# Designing a minibinder for SecB

The target is preprotein translocase subunit SecB from Chryseobacterium, possibly a single domain of it.

Target sequence: MKTNLQTIILAETSFKRDRSMKPEDKLKLSTEIEIKHGIVKDSFLVVEFIYNASFYYSKKDKKNNQITYSSKHVAQFELSEFDIENNDDLLLAERFSNVNAAAMIFPFIRENIATISAKAGMASLIIPIANFITLYEEKKEKERQKEDKTKNDK

Starting binder sequence: FEEEARRFADFLEAAARRPGPKSRYLRPYVQYLRDLLREARSGEESPADLEAIFAVFFEGFEENGSSLLQ

A model of the two together, with the target as the first chain:
């Protein structure tokens, strides 16, 4: 399987800032990442990267002193040496989407949140770097554990 | 990996200076590589983790990135 990146677009984004800022306080970060993929016309891989972040000053203030960010980025890759009828190729596309495509999209997310937070009149928010191999392995392990629980109890 | 990442960032930054539609695609990558290098110098992150992050990114770019440079 070979891939050729065609586009990365920002399909949706939102940013909300609480105006009650305390200059000396450090912000804490909570994130939620969702990566989806689909194959179109048997030859194009579409990867959606949904990133949700909440920044807050303390756990007690989570509801009242929260900065929230969300984005959906959509990347399109042309596939070659790819057979949609081959399950091994489908597994390669899944892994590529969650690891390599995610790693190529993530710098665009970092740029967007840094830019939009600066436009909101604050110091640019810099989200931490990420290891998408580790995140993918954790996602697969959670899926395996959920499957086991369903078979054992339900 | 630091020397490799620095050379790659320098290469992409030079490519990004060309006017054109592709230059906007390269800036986030240059900034990300600079951030990785800054983390490596700080010593706060595991060197093995930083190397893995670079390797995944570089692998993705090698497979796809030639279209971004044209």
């Amino acid at each position: 399987m070979k891939t050729n990146l065609q586009t990365i677009i920002l399909a949706e984004t939102s940013f909300k800032r609480d105006r009650s800022m305390k200059p000396e306080d450090k912000l804490k970060l909570s994130t939620e990442i969702e990566i989806k993929h689909g194959i179109v016309k048997d030859s194009f891989l579409v990867v959606e990267f949904i990133y949700n972040a909440s920044f807050y000053y303390s756990k007690k203030d989570k509801k009242n002193n929260q900065i929230t960010y969300s984005s959906k980025h959509v990347a399109q890759f042309e596939l070659s040496e790819f057979d949609i009828e081959n399950n091994d190729d489908l597994l390669l596309a899944e892994r590529f989407s969650n690891v390599n495509a995610a790693a190529m999209i993530f710098p665009f997310i970092r740029e967007n949140i840094a830019t939009i937070s600066a436009k909101a009149g604050m110091a640019s928010l810099i989200i931490p770097i990420a290891n998408f191999i580790t995140l993918y392995e954790e996602k697969k392990e959670k899926e395996r554990q959920k499957e086991d629980k369903t078979k054992n109890d339900k | 990996f630091e020397e490799e990442a620095r050379r790659f960032a320098d290469f992409l930054e030079a490519a990004a200076r060309r006017p054109g539609p592709k230059s906007r695609y390269l800036r986030p990558y240059v900034q990300y590589l600079r951030d990785l290098l800054r983390e490596a110098r700080s010593g706060e992150e595991s060197p093995a983790d930083l190397e893995a992050i670079f390797a995944v990114f570089f692998e993705g770019f090698e497979e796809n990135g030639s279209s971004l440079l044209q």

All structures and binding changes here are computational predictions, not experimental observations.

## 1. Y29G/V56A

Is predicted binding up, down or flat after Y29G/V56A?

Flat. Without its ring, binder position 29 loses target Met104 and Phe108. Binder Ala56 leaves target Val99 but keeps Ile133 and adds a backbone hydrogen bond to Asn100. New contacts elsewhere may compensate. The starting sequence remains the working design.

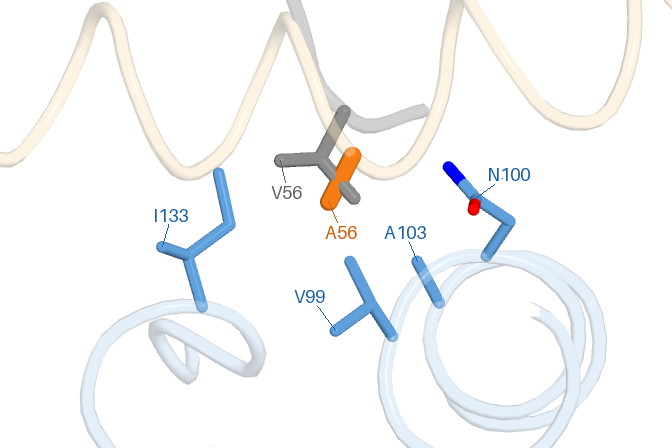
V56A near target Val99, Asn100, Ala103 and Ile133, with the old side chain gray, the new one orange and target residues blue. In every panel, a dashed line is a polar contact in that particular model; a bond that most other predictions lack is treated as absent in the text.

## 2. Y25F

What would you expect Y25F to do to binding strength?

Probably nothing, by the prediction. Binder Phe25 stays against target Phe108 and trades Thr7 for Leu5 and Ile8, so the hydroxyl seems dispensable. The working design keeps tyrosine.

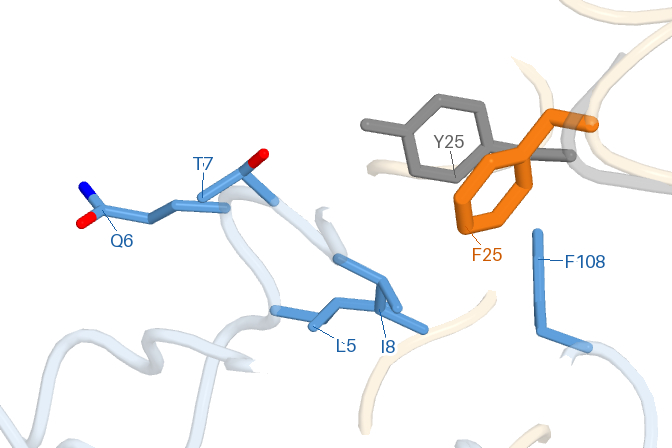
Y25F beside target Leu5, Thr7, Ile8 and Phe108.

## 3. L36I

Which tag fits the L36I variant: better, worse or tie?

A predicted tie. Both hydrophobic isomers rest against target Ile129, apparently about equally well. The binder keeps Leu36.

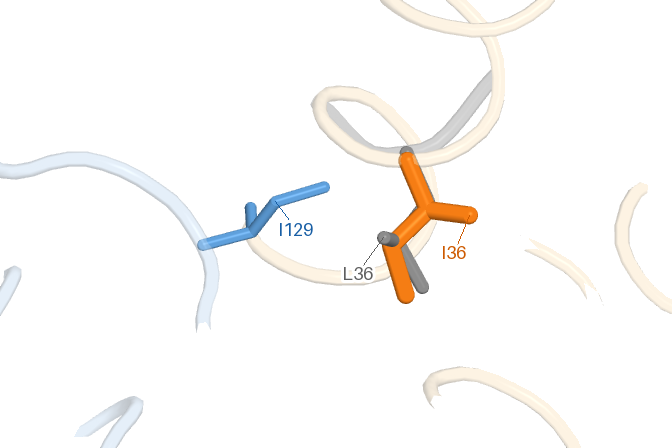
L36I beside target Ile129.

## 4. G60S

Up, down or flat: where does modelled binding go after G60S?

Up. Binder Gly60 only grazes target Asn100 and Met104, whereas serine fits against both and hydrogen-bonds to Asn100, replacing a bond from binder Glu59. A small polar side chain plausibly fills unused space, and serine also suits a helix better than glycine. G60S joins the working design.

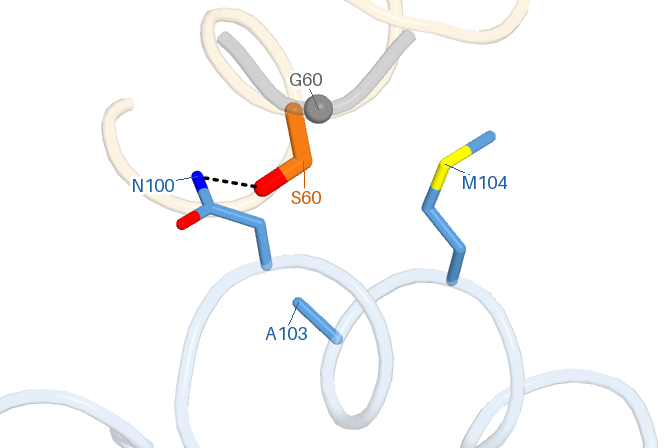
G60S with target Asn100, Ala103 and Met104.

## 5. F57Q/N64W

How would you expect F57Q/N64W to affect binding, if at all?

It is predicted to weaken it greatly. Binder Asn64 hydrogen-bonds to target Thr3 and the Leu5 backbone while touching Phe77, Phe96 and Met104. Tryptophan retains only Met104, suggesting that it is too bulky. Binder Gln57 gains a bond to the backbone of target Ala103, but binder Tyr29 loses much of its hold. Neither mutation can be blamed alone, and both are dropped.

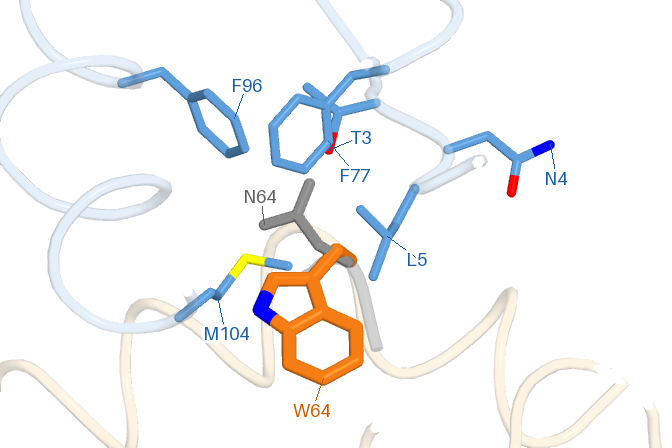
N64W among target Thr3, Leu5, Phe77, Phe96 and Met104.

## 6. S60T

Is the S60T variant better, worse or tied?

Tied, in the model. Binder Thr60 preserves the hydrogen bond to target Asn100 and the contact with Met104. The extra methyl group seems to fit without helping, so serine stays.

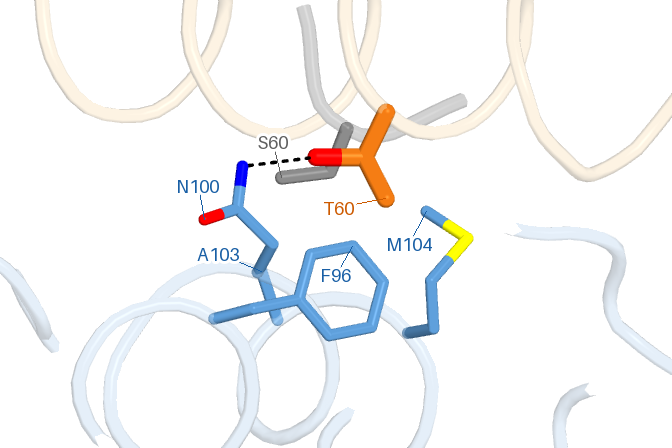
S60T near target Phe96, Asn100, Ala103 and Met104.

## 7. L68E

Does L68E send predicted binding up or down, or leave it flat?

Far down. Binder Leu68 lies against target Leu5, which glutamate hardly reaches, and the backbone bond between binder Asn64 and target Leu5 disappears. A charge is probably costly beside this nonpolar surface. The working design keeps leucine.

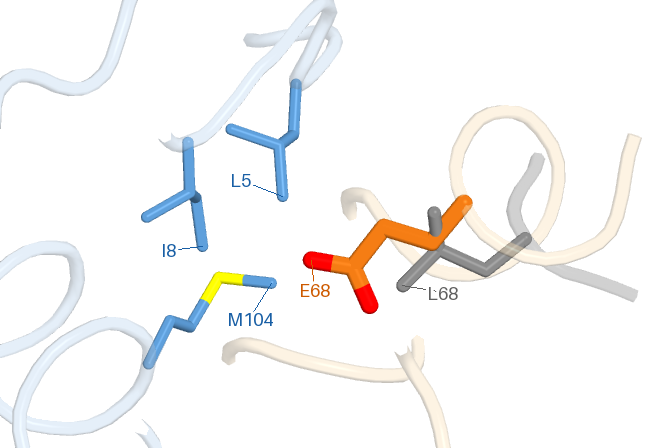
L68E with target Leu5, Ile8 and Met104.

## 8. E45Q/A52E

What, if anything, should E45Q/A52E do to binding?

The prediction is that it strengthens it. Binder Ala52 merely brushes target Asn131, while the longer glutamate hydrogen-bonds to it and leans on Ile133. Binder Asp49 also bonds to target Asn131, and Gln45, in a binder loop, begins to graze target Ile129. The new polar contacts may explain the gain, although neither mutation is tested alone. Both are carried forward.

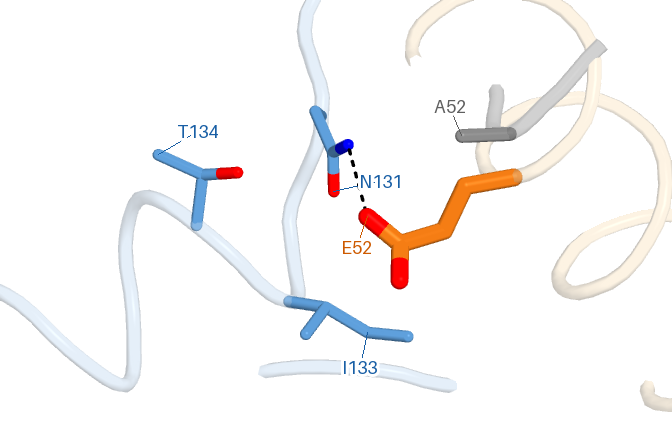
A52E beside target Asn131, Ile133 and Thr134.

## 9. N64S

Better, worse or tie: how would you tag the N64S variant?

Better, as computed. Binder Ser64 keeps the bonds to target Thr3 and the Leu5 backbone and still meets Phe77 and Met104, though no longer Phe96. No new contact explains the gain; perhaps the smaller residue sits with less strain. N64S enters the working design.

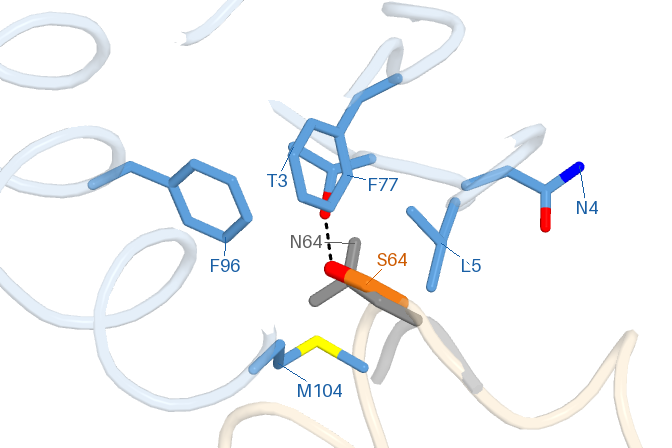
N64S among target Thr3, Leu5, Phe77, Phe96 and Met104.

## 10. Y29N

After Y29N, is computed binding up, down or flat?

Sharply down. Binder Tyr29 covers target Met104, Pro107 and Phe108 and hydrogen-bonds to the Met104 backbone, whereas asparagine only skims them. Since glycine is tolerated alongside V56A, losing the ring may not be the whole cause: a polar amide may itself suit this hydrophobic patch poorly. Tyrosine stays.

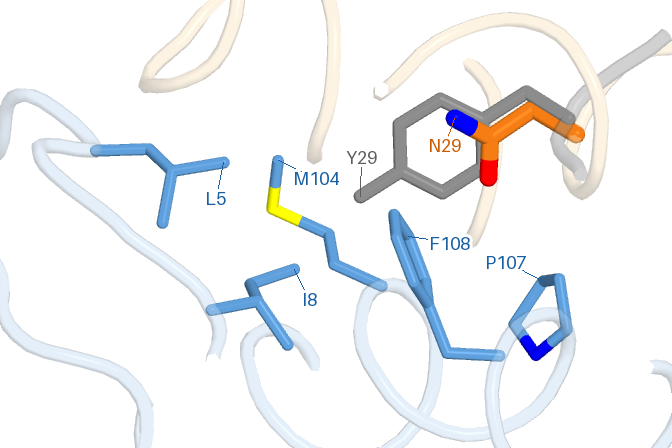
Y29N facing target Met104, Pro107 and Phe108.

## 11. S66M

Would you expect S66M to change binding strength?

Probably not: the prediction hardly moves. Neither serine nor methionine at binder position 66 makes lasting contact with the target. The mutation is set aside.

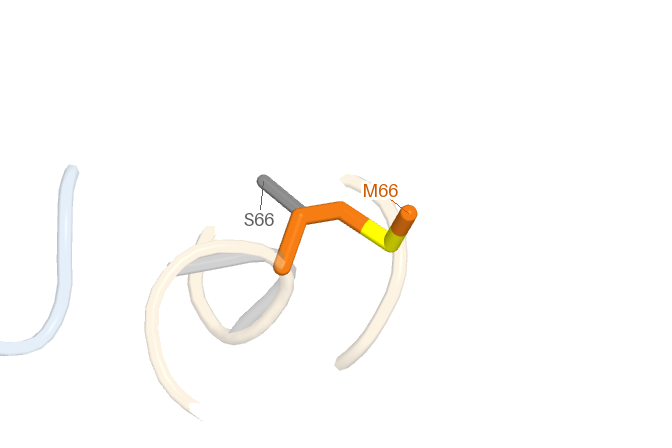
S66M, with no target residue near enough to draw.

## 12. I53V

Does the I53V variant count as better, worse or a tie?

A modelled tie. The binder's shorter Val53 gives up target Ala130 but still reaches Ile129 and Asn131, which appears sufficient. The working design retains isoleucine.

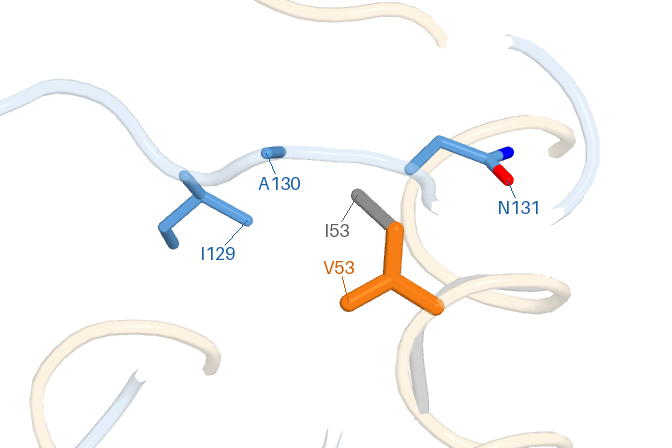
I53V against target Ile129, Ala130 and Asn131.

## 13. Y25L

Up, down or flat: what is predicted for binding after Y25L?

Flat. Binder Leu25 loses target Thr7 and Ile8 but holds Phe108, suggesting that a hydrophobic side chain serves here without being aromatic. The mutation is not adopted.

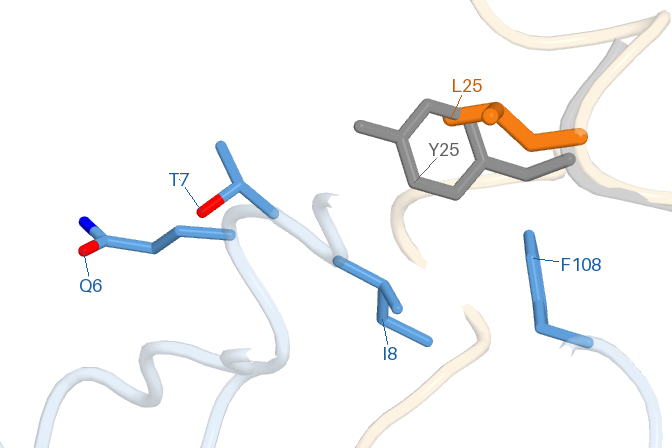
Y25L near target Thr7, Ile8 and Phe108.

## 14. S67D

What effect on binding would you anticipate from S67D?

Little or none is predicted. Binder Asp67 keeps serine's hydrogen bond to target Asn4 and loses the one to the Leu5 backbone, seemingly at little cost. Serine is retained.

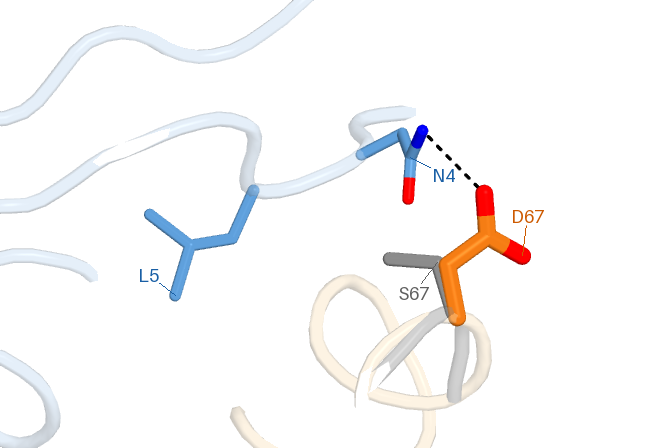
S67D beside target Asn4 and Leu5.

## 15. Y25L/S64D

Would you tag the Y25L/S64D variant better, worse or tie?

Worse, in the prediction. Binder Leu25 again keeps only target Phe108. Binder Asp64 still bonds to target Thr3, but loses Met104 and the backbone-to-backbone bond with Leu5, while gaining other contacts nearby. Because Y25L alone is neutral, S64D is the likely cause, perhaps by burying a charge beside target Phe77 and Phe96. Neither is kept.

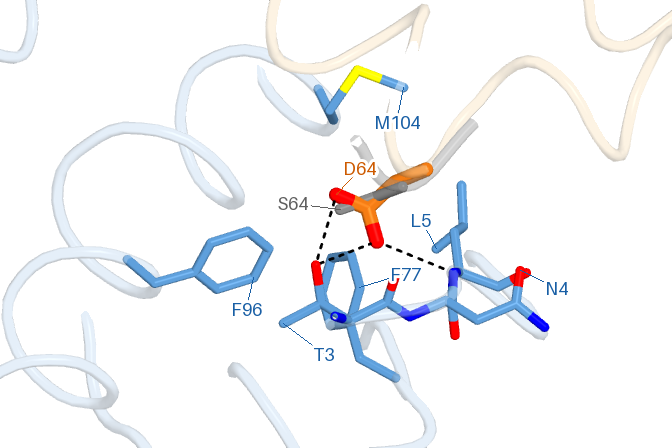
S64D among target Thr3, Leu5, Phe77, Phe96 and Met104.

## 16. Y29M/S64T

With Y29M/S64T, is modelled binding up, down or flat?

Flat. Binder Met29 loses target Met104 but still offers a hydrophobic surface to Pro107 and Phe108. Binder Thr64 preserves serine's contacts, and its additions include target Phe96. Both seem tolerable, though their effects could offset each other. The working design is unchanged.

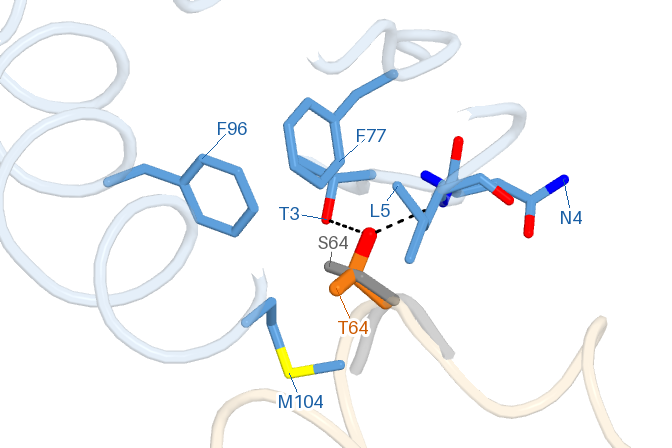
S64T among target Thr3, Asn4, Leu5, Phe77, Phe96 and Met104.

## What this target wants from a binder

The best design is variant 9, carrying E45Q/A52E/G60S/N64S. It is predicted to bind far better than the start, and its interface is modelled with confidence.

Final binder sequence: FEEEARRFADFLEAAARRPGPKSRYLRPYVQYLRDLLREARSGEQSPADLEEIFAVFFESFEESGSSLLQ

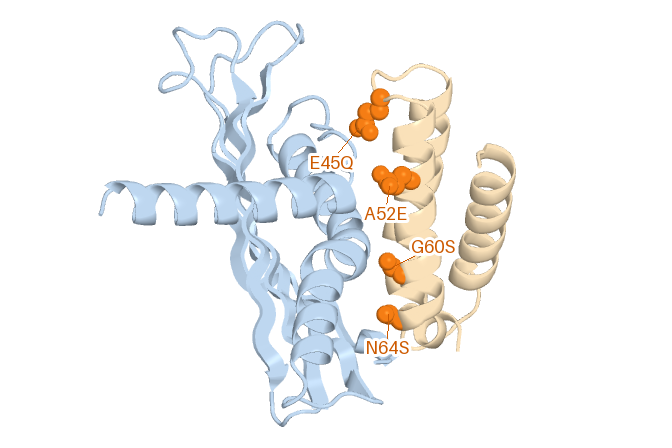
The final complex, with the target pale blue, the binder pale orange and side chains that differ from the start as orange spheres.

On the binder's second helix, the predictions favor hydrophobic coverage of target Met104, Pro107 and Phe108, supplied by binder Tyr25, Pro28, Tyr29 and Tyr32. Position 25 also accepts phenylalanine or leucine, and position 29 may accept methionine. Binder Asp35 forms a salt bridge with target Arg110, though no variant tests it. Aliphatic residues at binder positions 36 and 53 cover target Ile129.

On the third helix, the predictions favor small, neutral hydroxyl side chains at binder positions 60 and 64, bonding to target Asn100 and Thr3 respectively. They also favor binder Glu52 together with loop residue Gln45, which in the final model bond to target Asn131 and the Ile129 backbone respectively.

The changes they disfavor in the binder are asparagine at 29, probably negative charge or great bulk at 64, and glutamate at 68, although Leu68 is not among the final model's steady contacts.